Variants of an antibody Fv against a Marinifilum helix-turn-helix protein

The target is a helix-turn-helix type 11 domain-containing protein from Marinifilum: MNYEEFLKRMIYLKELIEKERTGTPEELANKLHISKSSVYRSINLLKNVGIPVDYSRAKGSYYLKKKKD

The starting Fv, numbered sequentially along each chain, is: VH: EVQLVESGGGLVQPGGSLRLSCAASGFTFSDYVMNWVRQAPGKGLEWVGQIDDKSNESTTHYAESVKGRFTISRDDSKNSLYLQMNSLKTEDTAVYYCAREPNSDDRSMYWGQGTTVTVSS VL: DIVMTQTPLSLSVTPGQPASISCKSSQSLPKFFGKTLINWVLQKPGQSPQRLIYEVSKRESGVPDRFSGSGSGTDFTLKISRVEAEDVGVYYCMQSLLDWTFGQGTKLEIK

Predicted complex (target, then binder):
Amino acid sequence: MNYEEFLKRMIYLKELIEKERTGTPEELANKLHISKSSVYRSINLLKNVGIPVDYSRAKGSYYLKKKKD
Amino acid sequence: EVQLVESGGGLVQPGGSLRLSCAASGFTFSDYVMNWVRQAPGKGLEWVGQIDDKSNESTTHYAESVKGRFTISRDDSKNSLYLQMNSLKTEDTAVYYCAREPNSDDRSMYWGQGTTVTVSS
Amino acid sequence: DIVMTQTPLSLSVTPGQPASISCKSSQSLPKFFGKTLINWVLQKPGQSPQRLIYEVSKRESGVPDRFSGSGSGTDFTLKISRVEAEDVGVYYCMQSLLDWTFGQGTKLEIK
């Protein structure tokens, strides 16, 4: 694995999530030139480090959850 | 009061099959990535694989030593994680633990008590 | 791929004295959004594993502050400032970027 390219892709992914412009998981896989399975693993890695990612069917995008309450 | 309880271990012959279960309680199971880790007698910990949460369609990933022989699955309606082990070898003899991977809602890692698998003639 | 190497493999400590365990990765671990995903896990005799430290230096909830982690690049250290009887067990370093990789373990005993 090329960690430098992986990290660049993860930074770009987080930017897309922040802007709510990822598309569906399949569209995101095409946009990032990776498999849908790799998209899911990338999303889980963001969650593992405390980034509150969720998916909205209404928006057709991943987004960052706001702190609750 | 997060709890993880493994079961289904036992004695099996080489080439046999066994299915392990991990019952979860005290948290929203479908929101968490789950891992299997094993420990051969007198040896260290070895990662077996993981299964993603429901939001990522429960995609699985495996250590090379078990690819093609082991299958991880989950049933979120039963709060249960499974490990189907096929084509068992004596080197698969170990205590098998399930472990909950942290996420943004809860940063804590939890482990079950383990269940023992013995593969012997 | 990544190998985690611990030293020493066994450690015998007088109660009240400090202990230090080294963990070296076979390649430099990248920072992921400013974080290095190195963990320390303790397995007490007859018990299941429990995580003590994550992200190099952060303590799991309920872990006493006599446990501390440090390091960067390939070199990571767990320190116990004053060893107590309940600290006996096997300590594993563990990287958790994608797959999990454990070190061989360090057995801590009381003299």

All structures and binding outcomes described here come from computation, not experiment.

The first variant carries VH P102E, at a CDR-H3 proline that only grazes target N48. It is predicted to bind more loosely than the running best, here the starting Fv, and is dropped. The glutamate also just grazes N48, while contacts elsewhere disappear, including a backbone hydrogen bond between VH S104 and target K47. The rigid proline may help shape the loop.

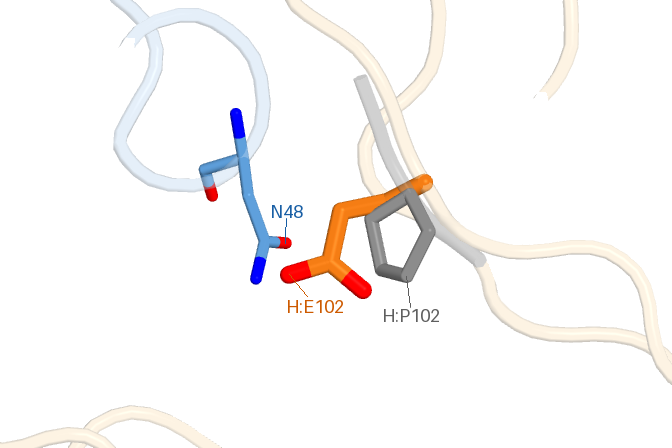
VH P102E beside target N48, with the old side chain in gray, the new one in orange and the target in blue. Dashes in these pictures mark polar contacts in a single prediction; the text goes by what most predictions agree on, which may be fewer bonds.

VL F32L replaces a CDR-L1 phenylalanine lying against target F6, L7, M10, L45, L46 and V49. Introducing it is expected to raise binding, and it joins the running best. Leucine retains only L7, M10 and L45, so the gain does not come from wider contact. A smaller aliphatic side chain may fit this hydrophobic patch between helices more comfortably.

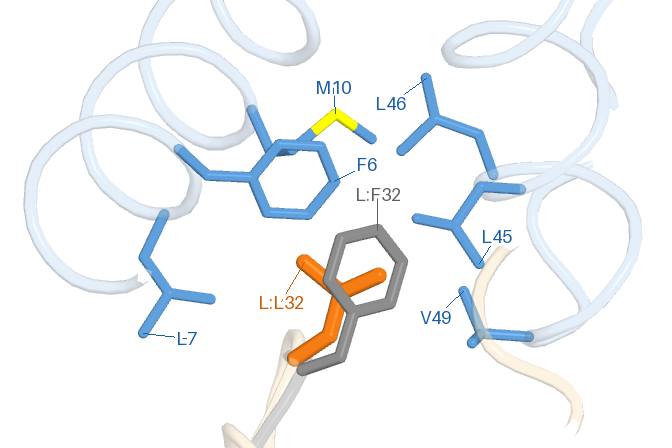
VL F32L with target F6, L7, M10, L45, L46 and V49.

The next variant combines VH S55R with VL L32G, F33L and D99E. Beforehand, VH S55 hydrogen-bonds to target K47, VL L32 occupies the hydrophobic patch, VL F33 rests against target I11, K14, L46 and I51, and VL D99 forms a salt bridge with target R41. The combination greatly hinders predicted binding and is discarded. The complex cannot be modelled reliably, so the new contacts are unknown. Reduced hydrophobic bulk in CDR-L1 is one possible cause.

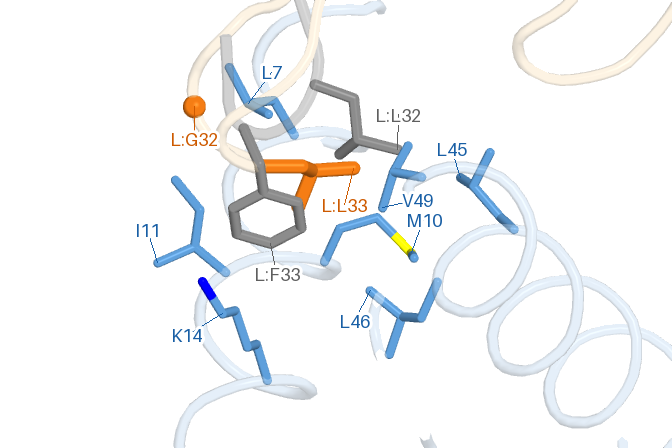
VL F33L and L32G with target L7, M10, I11, K14, L45, L46 and V49.

VH P102E is then tested alongside VL L32, with the proline still at the edge of target N48. Modelled binding is looser than in the running best, so proline stays. Glutamate again makes little contact, and the bond from VH S104 to target K47 is lost amid other rearrangements. The repeat supports an indirect effect through loop conformation.

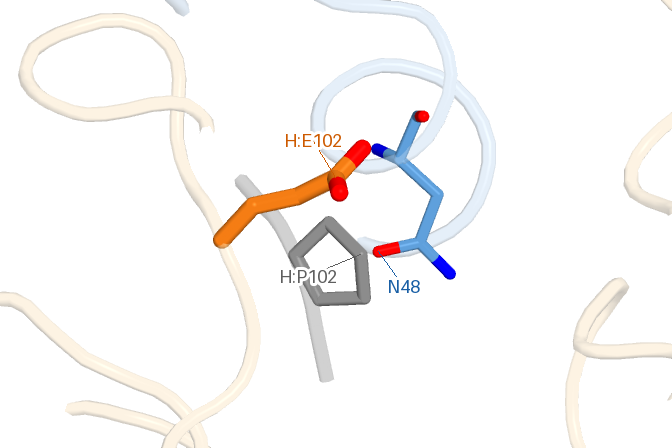
VH P102E with target N48.

Another variant joins VH V33T and D105L with VL Q27M and L98W. VH V33 touches target N44, VH D105 forms salt bridges with target K65 and K68, VL Q27 touches target Y3, and VL L98 meets target R41 through packing and a backbone hydrogen bond. Introducing the set is predicted to leave binding about the same, and it is not kept. VH T33 hydrogen-bonds to N44 and VL W98 lies against target F6 and R41, whereas VH L105 and VL M27 scarcely reach the target. Gains and losses may cancel.

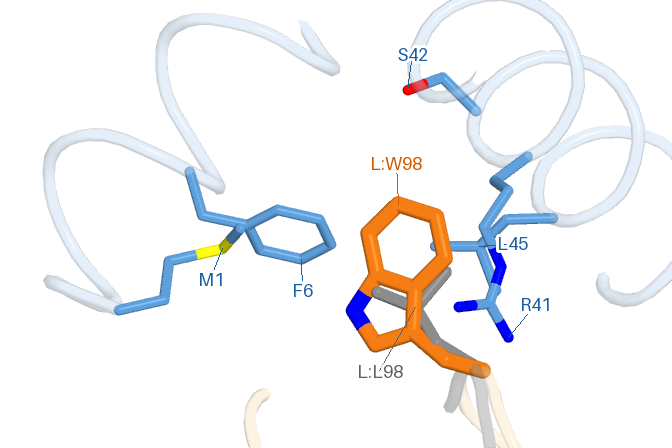
VL L98W with target M1, F6, R41, S42 and L45.

VH E57A shortens a CDR-H2 glutamate that both hydrogen-bonds to and leans on target Y40. The mutation is computed to be binding-neutral, and the running best is unchanged. Alanine still touches Y40, suggesting that the hydrogen bond contributes little.

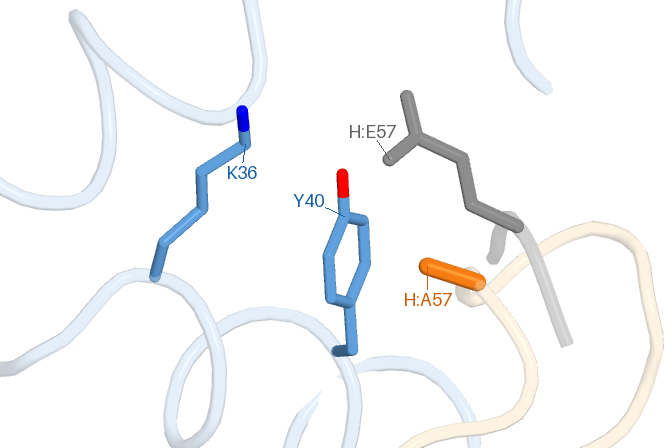
VH E57A with target K36 and Y40.

VH E57I is next combined with VL Q27A, K35Y and S96T. The original residues contact target Y40, Y3, V49 and, marginally, N48, respectively. This variant is predicted to bind far more loosely than the running best and is rejected. No dependable binding arrangement emerges, so contacts cannot explain the loss or assign it to one mutation.

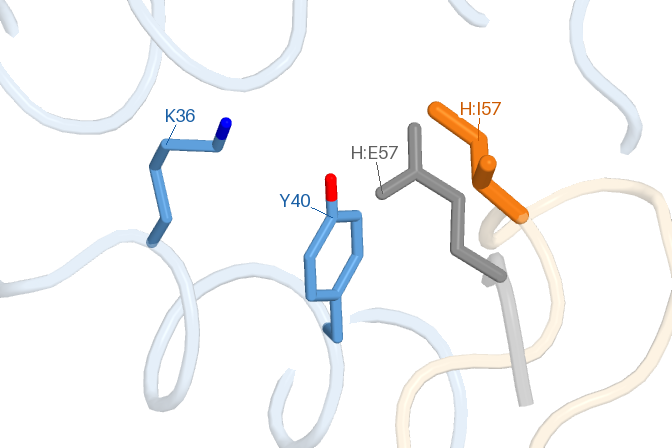
VH E57I with target K36 and Y40.

VL K31T alters a CDR-L1 lysine that only brushes target L7. Introducing it is expected to leave binding intact, and it is not carried forward. The threonine backbone hydrogen-bonds to target Y3, while the bond from VH S104 to target K47 disappears. Losing that bond may therefore be only part of the explanation for VH P102E.

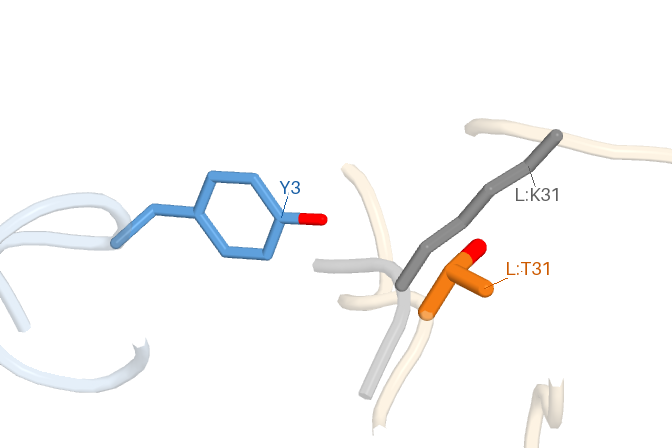
VL K31T with target Y3.

VL F33L, now alone, replaces the ring that rests against target I11, K14, L46 and I51. For this binder, it severely hinders predicted binding, and phenylalanine is retained. Leucine keeps K14, L46 and I51 but no longer reaches I11. It may give up the broad packing surface of the ring without supplying a compensating interaction.

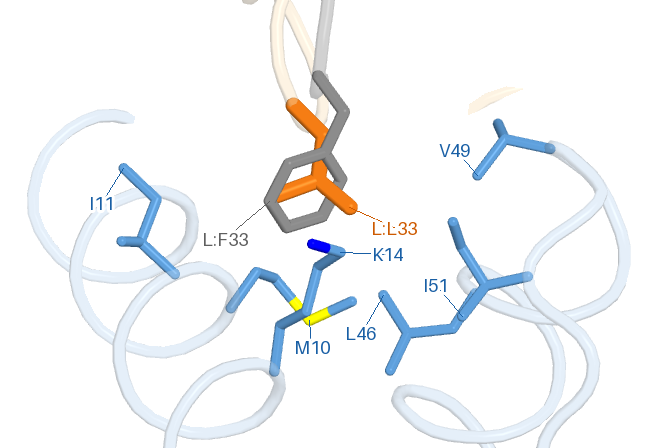
VL F33L with target M10, I11, K14, L46, V49 and I51.

VL L98Y changes the CDR-L3 leucine beside target R41. Modelled binding is on par with the running best, which keeps leucine. Tyrosine contacts target R41 and L45 but lacks the backbone hydrogen bond to R41. The position appears to accommodate an aromatic ring without net benefit.

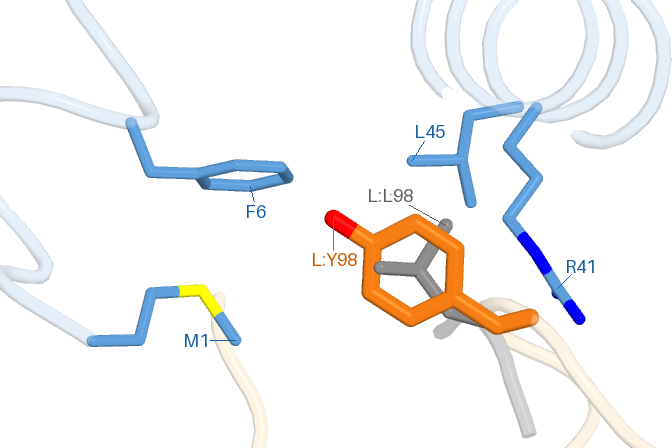
VL L98Y with target M1, F6, R41 and L45.

VH D52K reverses the charge of a CDR-H2 aspartate that hydrogen-bonds to target N44. Introducing it is predicted to lower binding sharply, and it is dropped. Lysine lies against target R41 and N44, and R41 loses its hydrogen bonds to VH Q50 and the VL L98 backbone. A positive charge so close to the arginine probably repels it and disturbs its interactions.

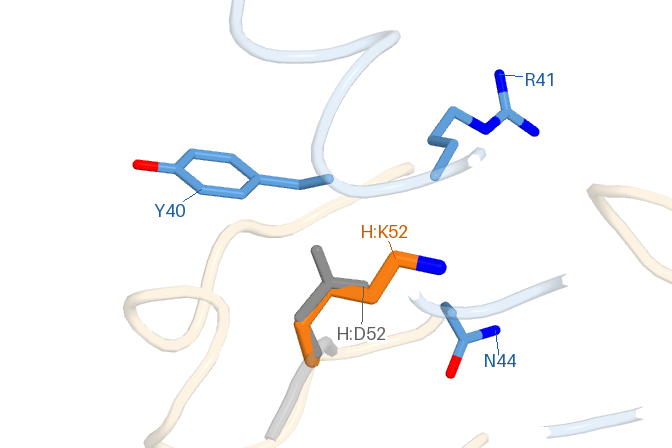
VH D52K with target Y40, R41 and N44.

VH E57R reverses the charge of the glutamate contacting target Y40. This mutation is computed to be binding-neutral and is not adopted here. Arginine, like alanine, keeps the packing against Y40 without the hydrogen bond, so charge seems to matter little at this position.

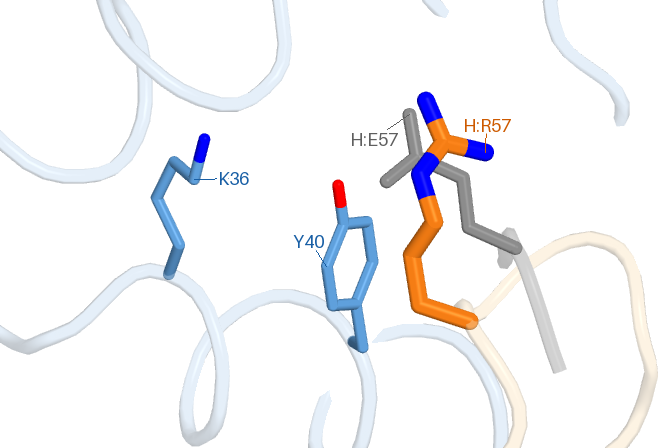
VH E57R with target K36 and Y40.

VH S55Q lengthens the CDR-H2 residue that hydrogen-bonds to target K47. The variant is predicted to bind more tightly than the running best and replaces it. Glutamine keeps the K47 bond, adds a hydrogen bond to target D54 and touches target Y55. Its longer polar side chain probably helps by spanning from the helix to the neighboring strand.

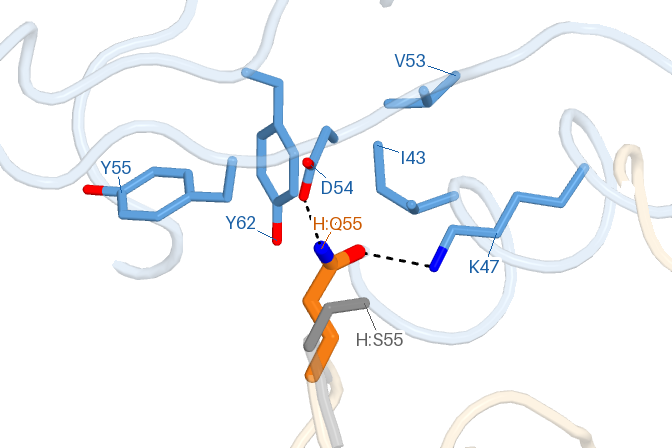
VH S55Q with target I43, K47, V53, D54, Y55 and Y62.

VH V33A, D52L and E57R are then combined with VL T36I. VH V33 touches target N44, VH D52 hydrogen-bonds to it, VH E57 engages target Y40, and VL T36 has no persistent target contact. Introducing the set is expected to raise binding, and all four mutations enter the running best. VH L52 nestles against target Y40, R41 and N44, and VH R57 stays on Y40. VH A33 hardly reaches N44, and VL I36 still makes no lasting contact. Hydrogen bonds form from VH H61 to R41 and from VH E101 to N44, while VH N56 loses its bond to N44. Uncharged packing at VH 52 is a plausible contributor, but no variant isolates it.

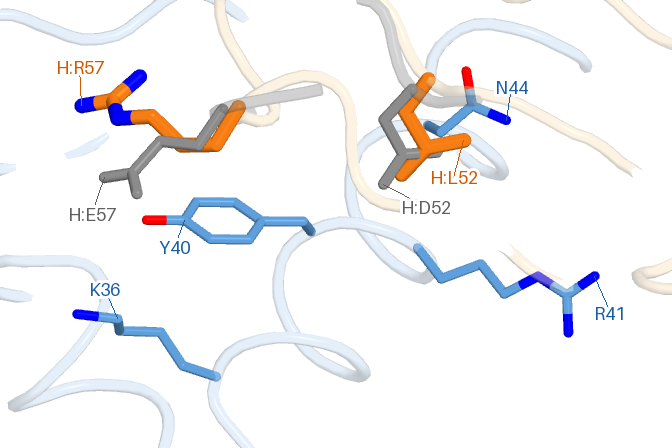
VH D52L and E57R with target K36, Y40, R41 and N44.

VL F33E puts an acidic side chain in place of the ring contacting target I11, K14, L46 and I51. For this binder, it is predicted to be binding-neutral, and phenylalanine stays. Glutamate touches target K14, V49 and I51 and forms a salt bridge with K14. It loses I11 just as leucine does, so that contact is evidently not essential. The salt bridge may offset the lost packing, although the two mutations are tested in different backgrounds.

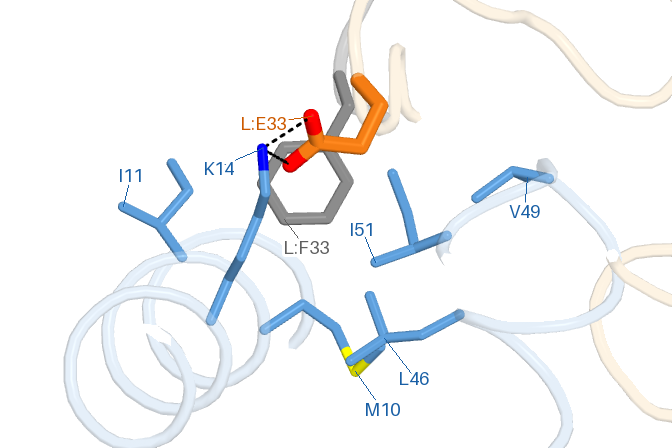
VL F33E with target M10, I11, K14, L46, V49 and I51.

The best design overall carries VH V33A, D52L, S55Q and E57R with VL F32L and T36I. It ranks far above the starting Fv in predicted binding, and its interface is modelled with confidence.

Its sequence is: VH: EVQLVESGGGLVQPGGSLRLSCAASGFTFSDYAMNWVRQAPGKGLEWVGQILDKQNRSTTHYAESVKGRFTISRDDSKNSLYLQMNSLKTEDTAVYYCAREPNSDDRSMYWGQGTTVTVSS VL: DIVMTQTPLSLSVTPGQPASISCKSSQSLPKLFGKILINWVLQKPGQSPQRLIYEVSKRESGVPDRFSGSGSGTDFTLKISRVEAEDVGVYYCMQSLLDWTFGQGTKLEIK

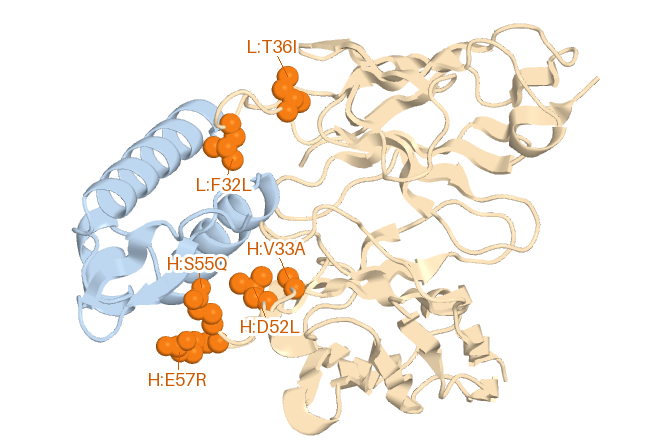
The final complex, with the target in pale blue, the binder in pale orange and side chains that differ from the start as orange spheres.

The predictions favor a binder that covers the target's hydrophobic helical surface with VL and surrounds the adjoining polar residues mainly with VH. On the hydrophobic side, leucine is preferred to phenylalanine at VL 32, against target L7, M10 and L45. VL 33 suits either phenylalanine or a glutamate that pairs with target K14. On the polar side, glutamine is favored at VH 55, where it links target K47 and D54, and leucine at VH 52 is favored together with its accompanying mutations. Salt bridges from VH D53 to target K47 and from VL D99 to target R41 persist in the best design, as do CDR-H3 hydrogen bonds to target N48, although their side chains are never varied alone.

VH 57, VL 31 and VL 98 tolerate the single mutations tried. The predictions disfavor lysine at VH 52 beside target R41, leucine at VL 33, and glutamate in place of the proline at VH 102.